Biochemist: The target is a CDI immunity protein domain-containing protein from Vibrio gazogenes: MDVHLFNEPNNGDQDSILMWYFNSINGNQFPSVIKKLLNKIGYGNEYFSCDFETLDEEEQPPFDGVCIRFMDDCTIVSHEYFYSFLITACSKFLESHIDRYEEMKSLIYNATVIRNHYSKQVNND

The starting nanobody, numbered sequentially, is: QVQLQESGGGLVQAGGSLRLSCAVSGSIADFVFNDWYRQAPGKQRELVASLFIFAPPLYADSVKGRFTITRDNAKNTVYLQMNSLKPEDTAVYYCHAAPDGPGDRLTVEDYWGQGTQVTVSS

Backbone model:
Amino acid sequence: MDVHLFNEPNNGDQDSILMWYFNSINGNQFPSVIKKLLNKIGYGNEYFSCDFETLDEEEQPPFDGVCIRFMDDCTIVSHEYFYSFLITACSKFLESHIDRYEEMKSLIYNATVIRNHYSKQVNND
Amino acid sequence: QVQLQESGGGLVQAGGSLRLSCAVSGSIADFVFNDWYRQAPGKQRELVASLFIFAPPLYADSVKGRFTITRDNAKNTVYLQMNSLKPEDTAVYYCHAAPDGPGDRLTVEDYWGQGTQVTVSS
């Protein structure tokens, strides 16, 4: 059953596709999906998928960032933006699942470290 | 070495209020989580409130609407405002902090205070 974390405006910008993606994750699987995403393991369902840069560039064109697919349309967002949004999604999940706090705290902490890594790269470039 | 020191506990009548403080000996800006936990005698330690710097505060259901967690970066202090206190709020209250980690996400360094007693009489 979908978690429905965000009250979504119905538009096609980067915020909207990430809201739809995270809203589409089954609540029972939400922590395990976040764990996959933090290990750069893509997760998808019938309508959405998330892909990271691949080690095998022969299977798809290279890209820098995170690709969120809806149907055939790919929207590439920066790593920093993706992980910032992922952190927000985790916090919203906890608003209705506080009994999962300790499990999610570890994931949020890891996500924050990853996001800050990409923020430092941007600032130093 | 970072140290956390709780203060503001004590004895209060039911319906009363207390404000707990957790002073951080280093820079509080280095921490991404600031939490309050409590432990009553013979019970497991439980989360009371969590302040994550990128989200609104979270509260245990038993204290929601009565307790407020805040953070003052200039004073390097985390607060827990406890209103409408009940005898079941009687416990030792601990502050906890988790820093922004090193560039590698695999290690979490946690800091705990020594605790402050809160006793709510009927």

Structural biologist: All structures and binding effects here are computed rather than measured.

Biochemist: How does the nanobody edit p.Thr107Gln, in CDR3, rank against the starting design, our incumbent?

Structural biologist: Thr107 has no steady target contact, and the design is predicted to rank level. Glutamine makes none either, so the swap probably goes unnoticed. The incumbent stays.

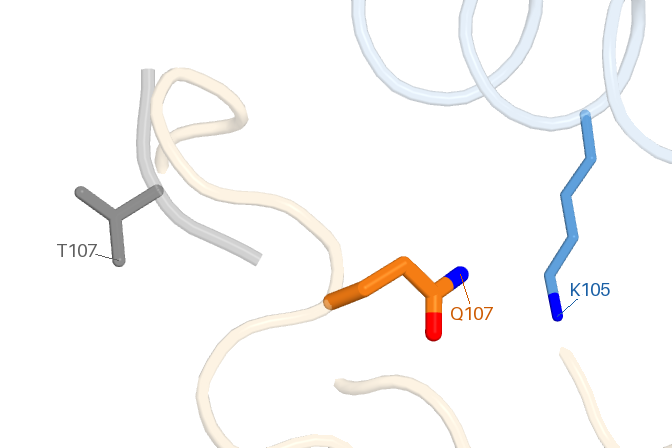
The edit p.Thr107Gln near target Lys105, with the old side chain gray, the new one orange and target residues blue. Only one of the repeated predictions is pictured each time, with dashes for its possible hydrogen bonds; the text counts only contacts that most of the models share.

Biochemist: If we make p.Phe33Trp in CDR1, do we lose affinity?

Structural biologist: Phe33 packs against target Lys105, Ile108 and Tyr109. Yes, predicted affinity falls. No reliable pose emerges, but the larger ring may fit that surface poorly.

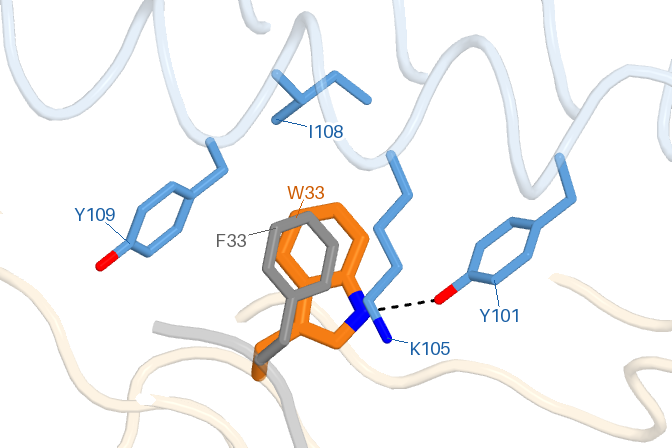
The edit p.Phe33Trp with target Tyr101, Lys105, Ile108 and Tyr109.

Biochemist: Is p.Val108Glu in CDR3 stronger, weaker or unchanged?

Structural biologist: The nanobody's Val108 rests on target Tyr109. The prediction is a weaker binder, with uncertain placement. A carboxylate is probably a poor substitute for a hydrophobic group against that ring.

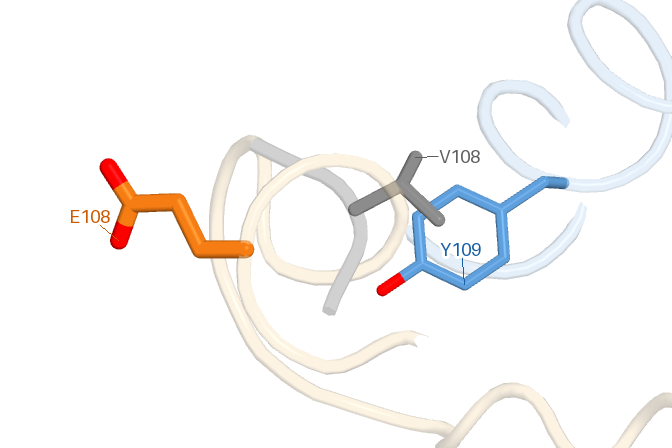
The edit p.Val108Glu beside target Tyr109.

Biochemist: Does p.Arg105Asp, also in CDR3, enhance affinity?

Structural biologist: The nanobody's Arg105 lies against target Asn110. No, predicted affinity is comparable. Aspartate keeps no steady contact, suggesting that neither the contact nor the positive charge matters much.

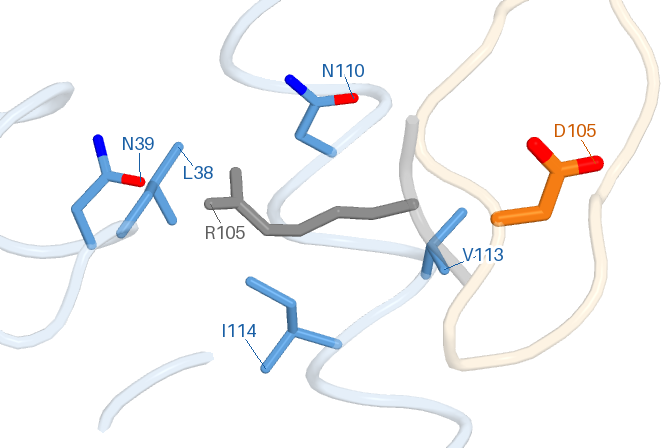
The edit p.Arg105Asp with target Asn39, Asn110 and Val113.

Biochemist: Would p.Arg105Asn improve, impair or maintain binding?

Structural biologist: It replaces the same arginine beside target Asn110, and is expected to maintain binding. Neutral asparagine also lets the contact go, apparently at no cost.

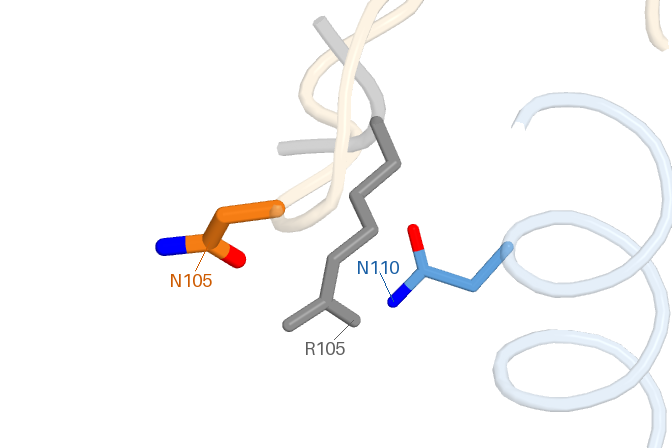
The edit p.Arg105Asn near target Asn110.

Biochemist: Where does p.Arg105Phe rank against the incumbent?

Structural biologist: With a ring replacing arginine at target Asn110, it is predicted to rank level. Phenylalanine preserves the packing without benefit, so this position seems tolerant. We keep arginine.

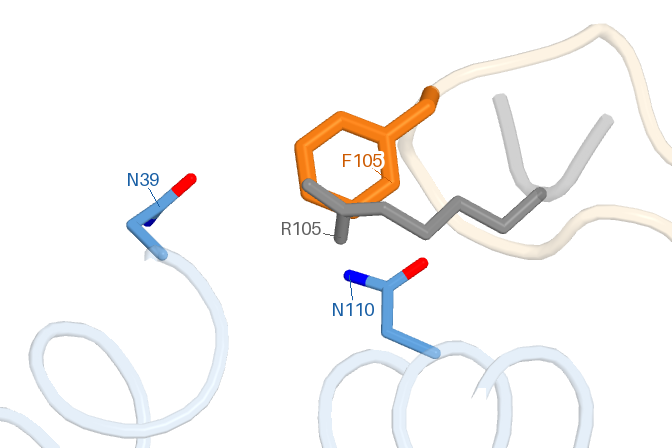
The edit p.Arg105Phe with target Asn39 and Asn110.

Biochemist: Does p.Asp100Gly in CDR3 cost us affinity?

Structural biologist: Asp100 hydrogen-bonds to target Asn116. Yes, modelled affinity drops, and the pose is uncertain. Glycine has no side chain to make that bond and may also loosen the loop.

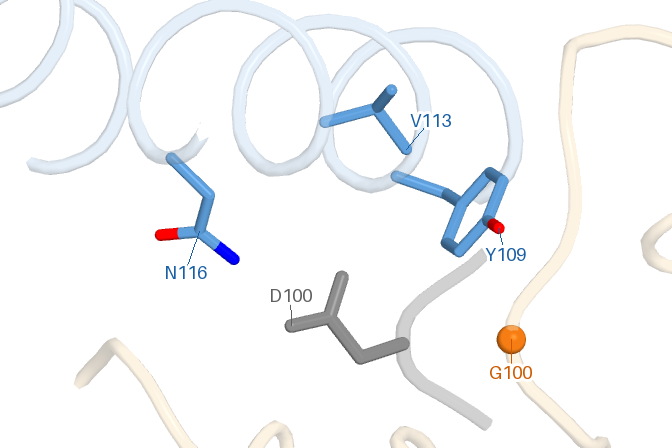
The edit p.Asp100Gly with target Tyr109, Val113 and Asn116.

Biochemist: Which bin takes p.Val32Glu in CDR1: stronger, weaker or no change?

Structural biologist: Val32 also packs against target Tyr109. This is predicted to be a much weaker binder, with no dependable pose. As at nanobody position 108, putting charge against that tyrosine seems costly.

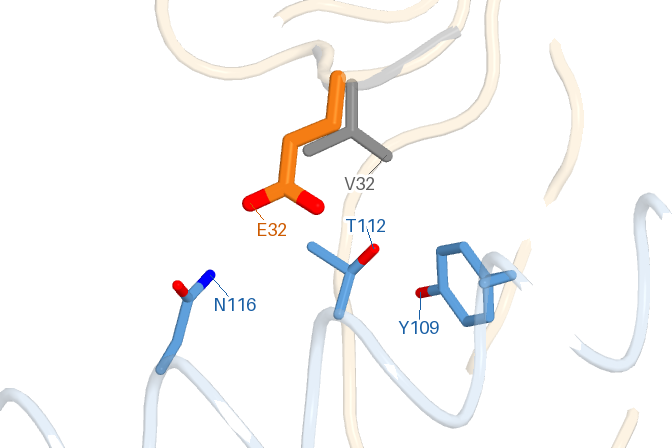
The edit p.Val32Glu with target Tyr109, Thr112 and Asn116.

Biochemist: Is affinity enhanced by p.Pro102Lys in CDR3?

Structural biologist: The nanobody's Pro102 only grazes target Val113. No, predicted affinity is diminished, and placement is unclear. So slight a contact doesn't explain the loss; perhaps proline shapes the loop.

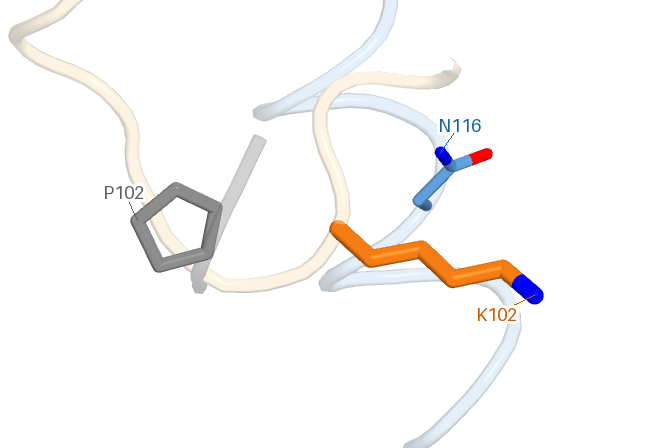
The edit p.Pro102Lys near target Asn116.

Biochemist: What is your estimate for p.Phe33Lys?

Structural biologist: This removes the ring lying on target Lys105, Ile108 and Tyr109, and is predicted to impair binding severely. No trustworthy pose results, but lysine would bring positive charge near target Lys105. Together with tryptophan, it suggests that both shape and hydrophobicity count here.

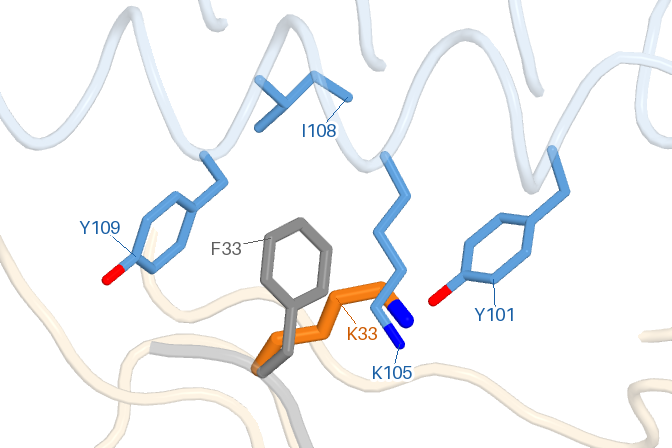
The edit p.Phe33Lys with target Tyr101, Lys105, Ile108 and Tyr109.

Biochemist: How should p.Asp35Arg in CDR1 be ranked?

Structural biologist: Asp35 hydrogen-bonds to target Tyr101 and forms a salt bridge with target Lys105. The prediction puts it far below the incumbent, without a settled pose. Charge reversal probably turns attraction into repulsion.

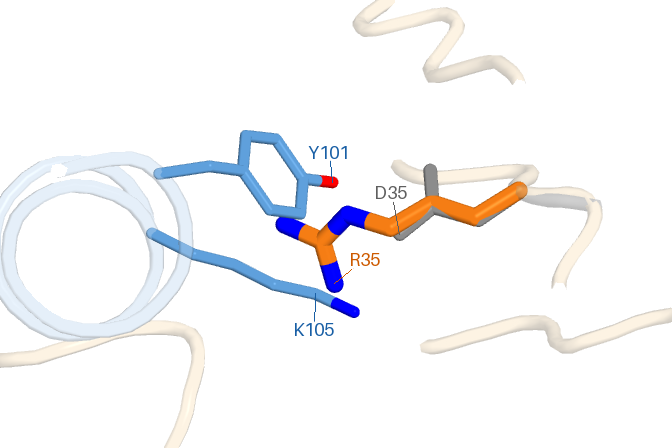
The edit p.Asp35Arg with target Tyr101 and Lys105.

Biochemist: Do we lose affinity with p.Pro99Tyr in CDR3?

Structural biologist: Pro99 makes a backbone hydrogen bond to target Tyr109. Yes, computed affinity falls, and the pose is doubtful. Proline's restricted backbone may be what positions that bond.

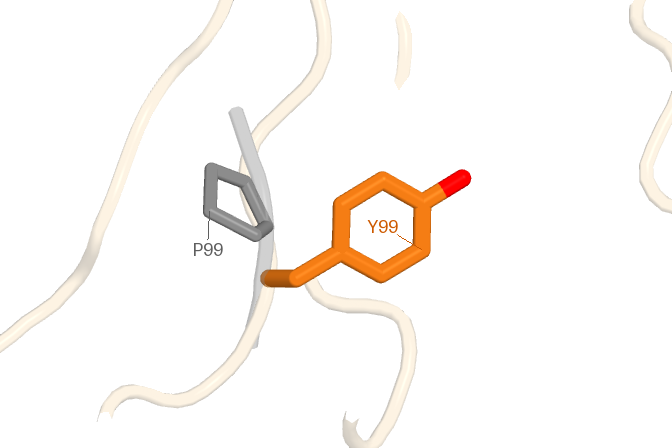
The edit p.Pro99Tyr, with no target residue close enough to draw.

Biochemist: How would you sort p.Asp35Lys?

Structural biologist: It replaces the aspartate linking target Tyr101 and Lys105, and is predicted to bind far more weakly. Placement is again unreliable. Both basic replacements suggest this spot needs its short, acidic side chain.

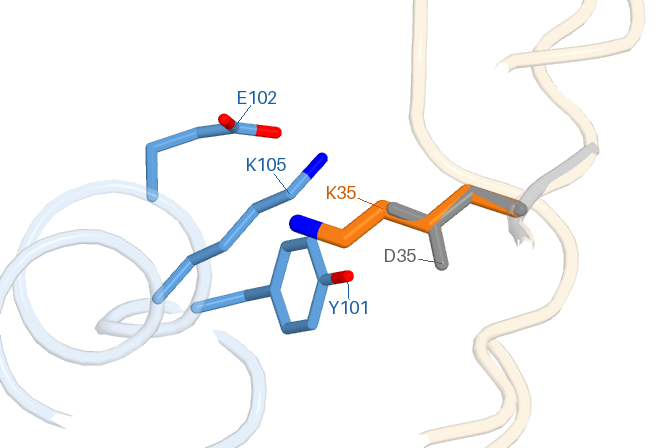
The edit p.Asp35Lys with target Tyr101, Glu102 and Lys105.

Biochemist: Does p.Tyr59Phe in CDR2 enhance affinity over the incumbent?

Structural biologist: Tyr59 just brushes target Ile98. Yes, predicted affinity is enhanced, making this the new incumbent. Phenylalanine touches Ile98 just as lightly, so the contacts don't explain why dropping the hydroxyl helps.

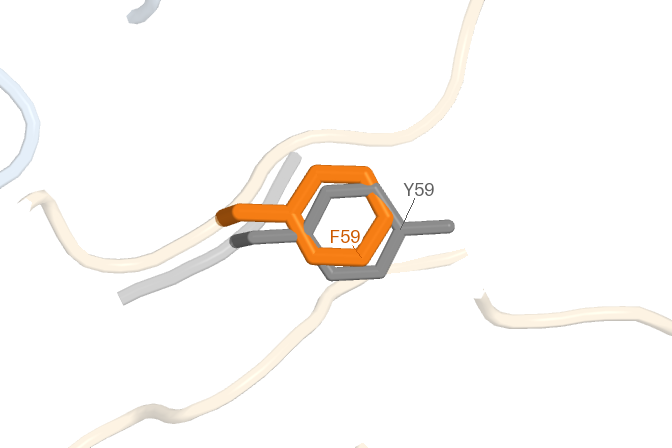
The edit p.Tyr59Phe, with no target residue close enough to draw.

Biochemist: On that background, does p.Ala55Glu in CDR2 improve, impair or maintain binding?

Structural biologist: Ala55 scarcely reaches target Ser91. The edit is predicted to improve binding greatly, and the design becomes the incumbent. Glu55 packs against target Ile87, Thr88 and Ser91 and hydrogen-bonds to Thr88. The likely reason is reach: its methylenes cover helix surface that alanine misses, while its carboxylate finds a polar partner.

Other contacts shift too. The nanobody's Val32 gains target Thr112, Tyr37 gains a hydrogen bond to target Lys105, and Phe52 trades target Ile87 for Tyr101. Meanwhile its Phe33 loses target Ile108, and Phe54 loses target Thr112.

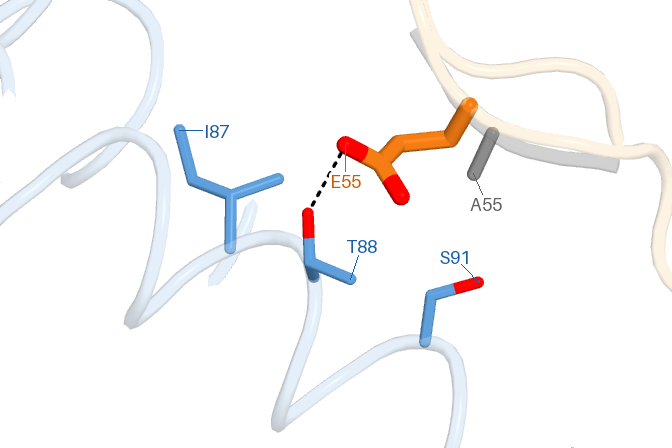
The edit p.Ala55Glu with target Ile87, Thr88 and Ser91.

Biochemist: Where does p.Pro99Asn rank against this incumbent?

Structural biologist: Pro99 still has its backbone hydrogen bond to target Tyr109. The design is predicted to rank far lower. Asn99 only skims Tyr109, the nanobody's Ala98 stops packing there, and its Asp35 and Phe52 lose packing on target Tyr101. New contacts from Phe33 to target Tyr101 and Ile108, and from Phe52 to target Ser91, apparently don't compensate. As with tyrosine, losing proline's rigidity may unsettle the loop.

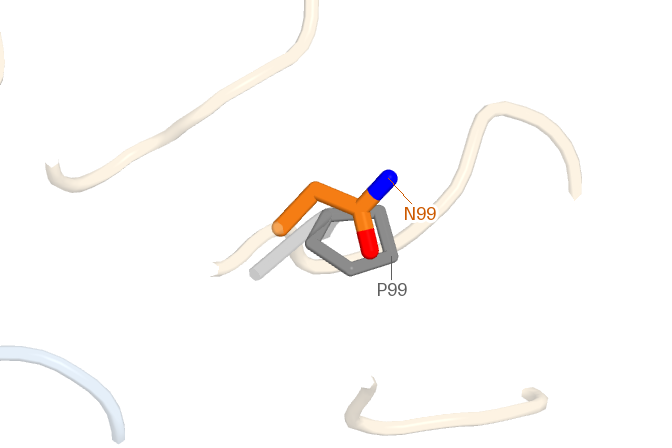
The edit p.Pro99Asn, with no target residue close enough to draw.

Biochemist: Which design is best overall?

Structural biologist: The one carrying p.Tyr59Phe and p.Ala55Glu. It has a confidently modelled interface and is predicted to bind far better than the start: QVQLQESGGGLVQAGGSLRLSCAVSGSIADFVFNDWYRQAPGKQRELVASLFIFEPPLFADSVKGRFTITRDNAKNTVYLQMNSLKPEDTAVYYCHAAPDGPGDRLTVEDYWGQGTQVTVSS

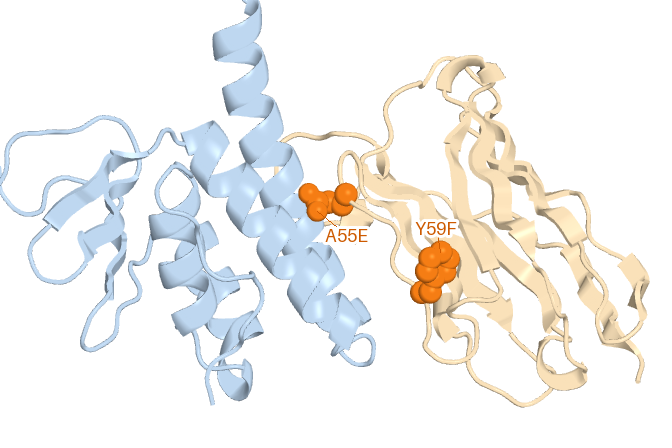
The final complex, with the target pale blue, the nanobody pale orange and side chains that differ from the start as orange spheres.

Biochemist: What does this target want from a binder?

Structural biologist: The predictions favor a mixed surface against its helices. Around target Tyr109, that means hydrophobic Val32, Phe33 and Val108 on the nanobody, with Pro99 supplying a backbone hydrogen bond. Target Tyr101 and Lys105 suit acidic Asp35. The nanobody's Tyr37, Ser50 and His96 add hydrogen bonds there, while Leu47, Phe52 and Leu58 provide packing, though none of those six is tested by an edit.

Two more acids are favored: Glu55, reaching target Thr88, and Asp100, meeting target Asn116 and, in the final design, Lys120. Phenylalanine is preferred at nanobody position 59 for unclear reasons, while positions 105 and 107 appear tolerant.

On the nanobody, the predictions argue against glutamate at 32 or 108, tryptophan or lysine at 33, positive charge at 35, glycine at 100, and replacing the prolines at 99 and 102.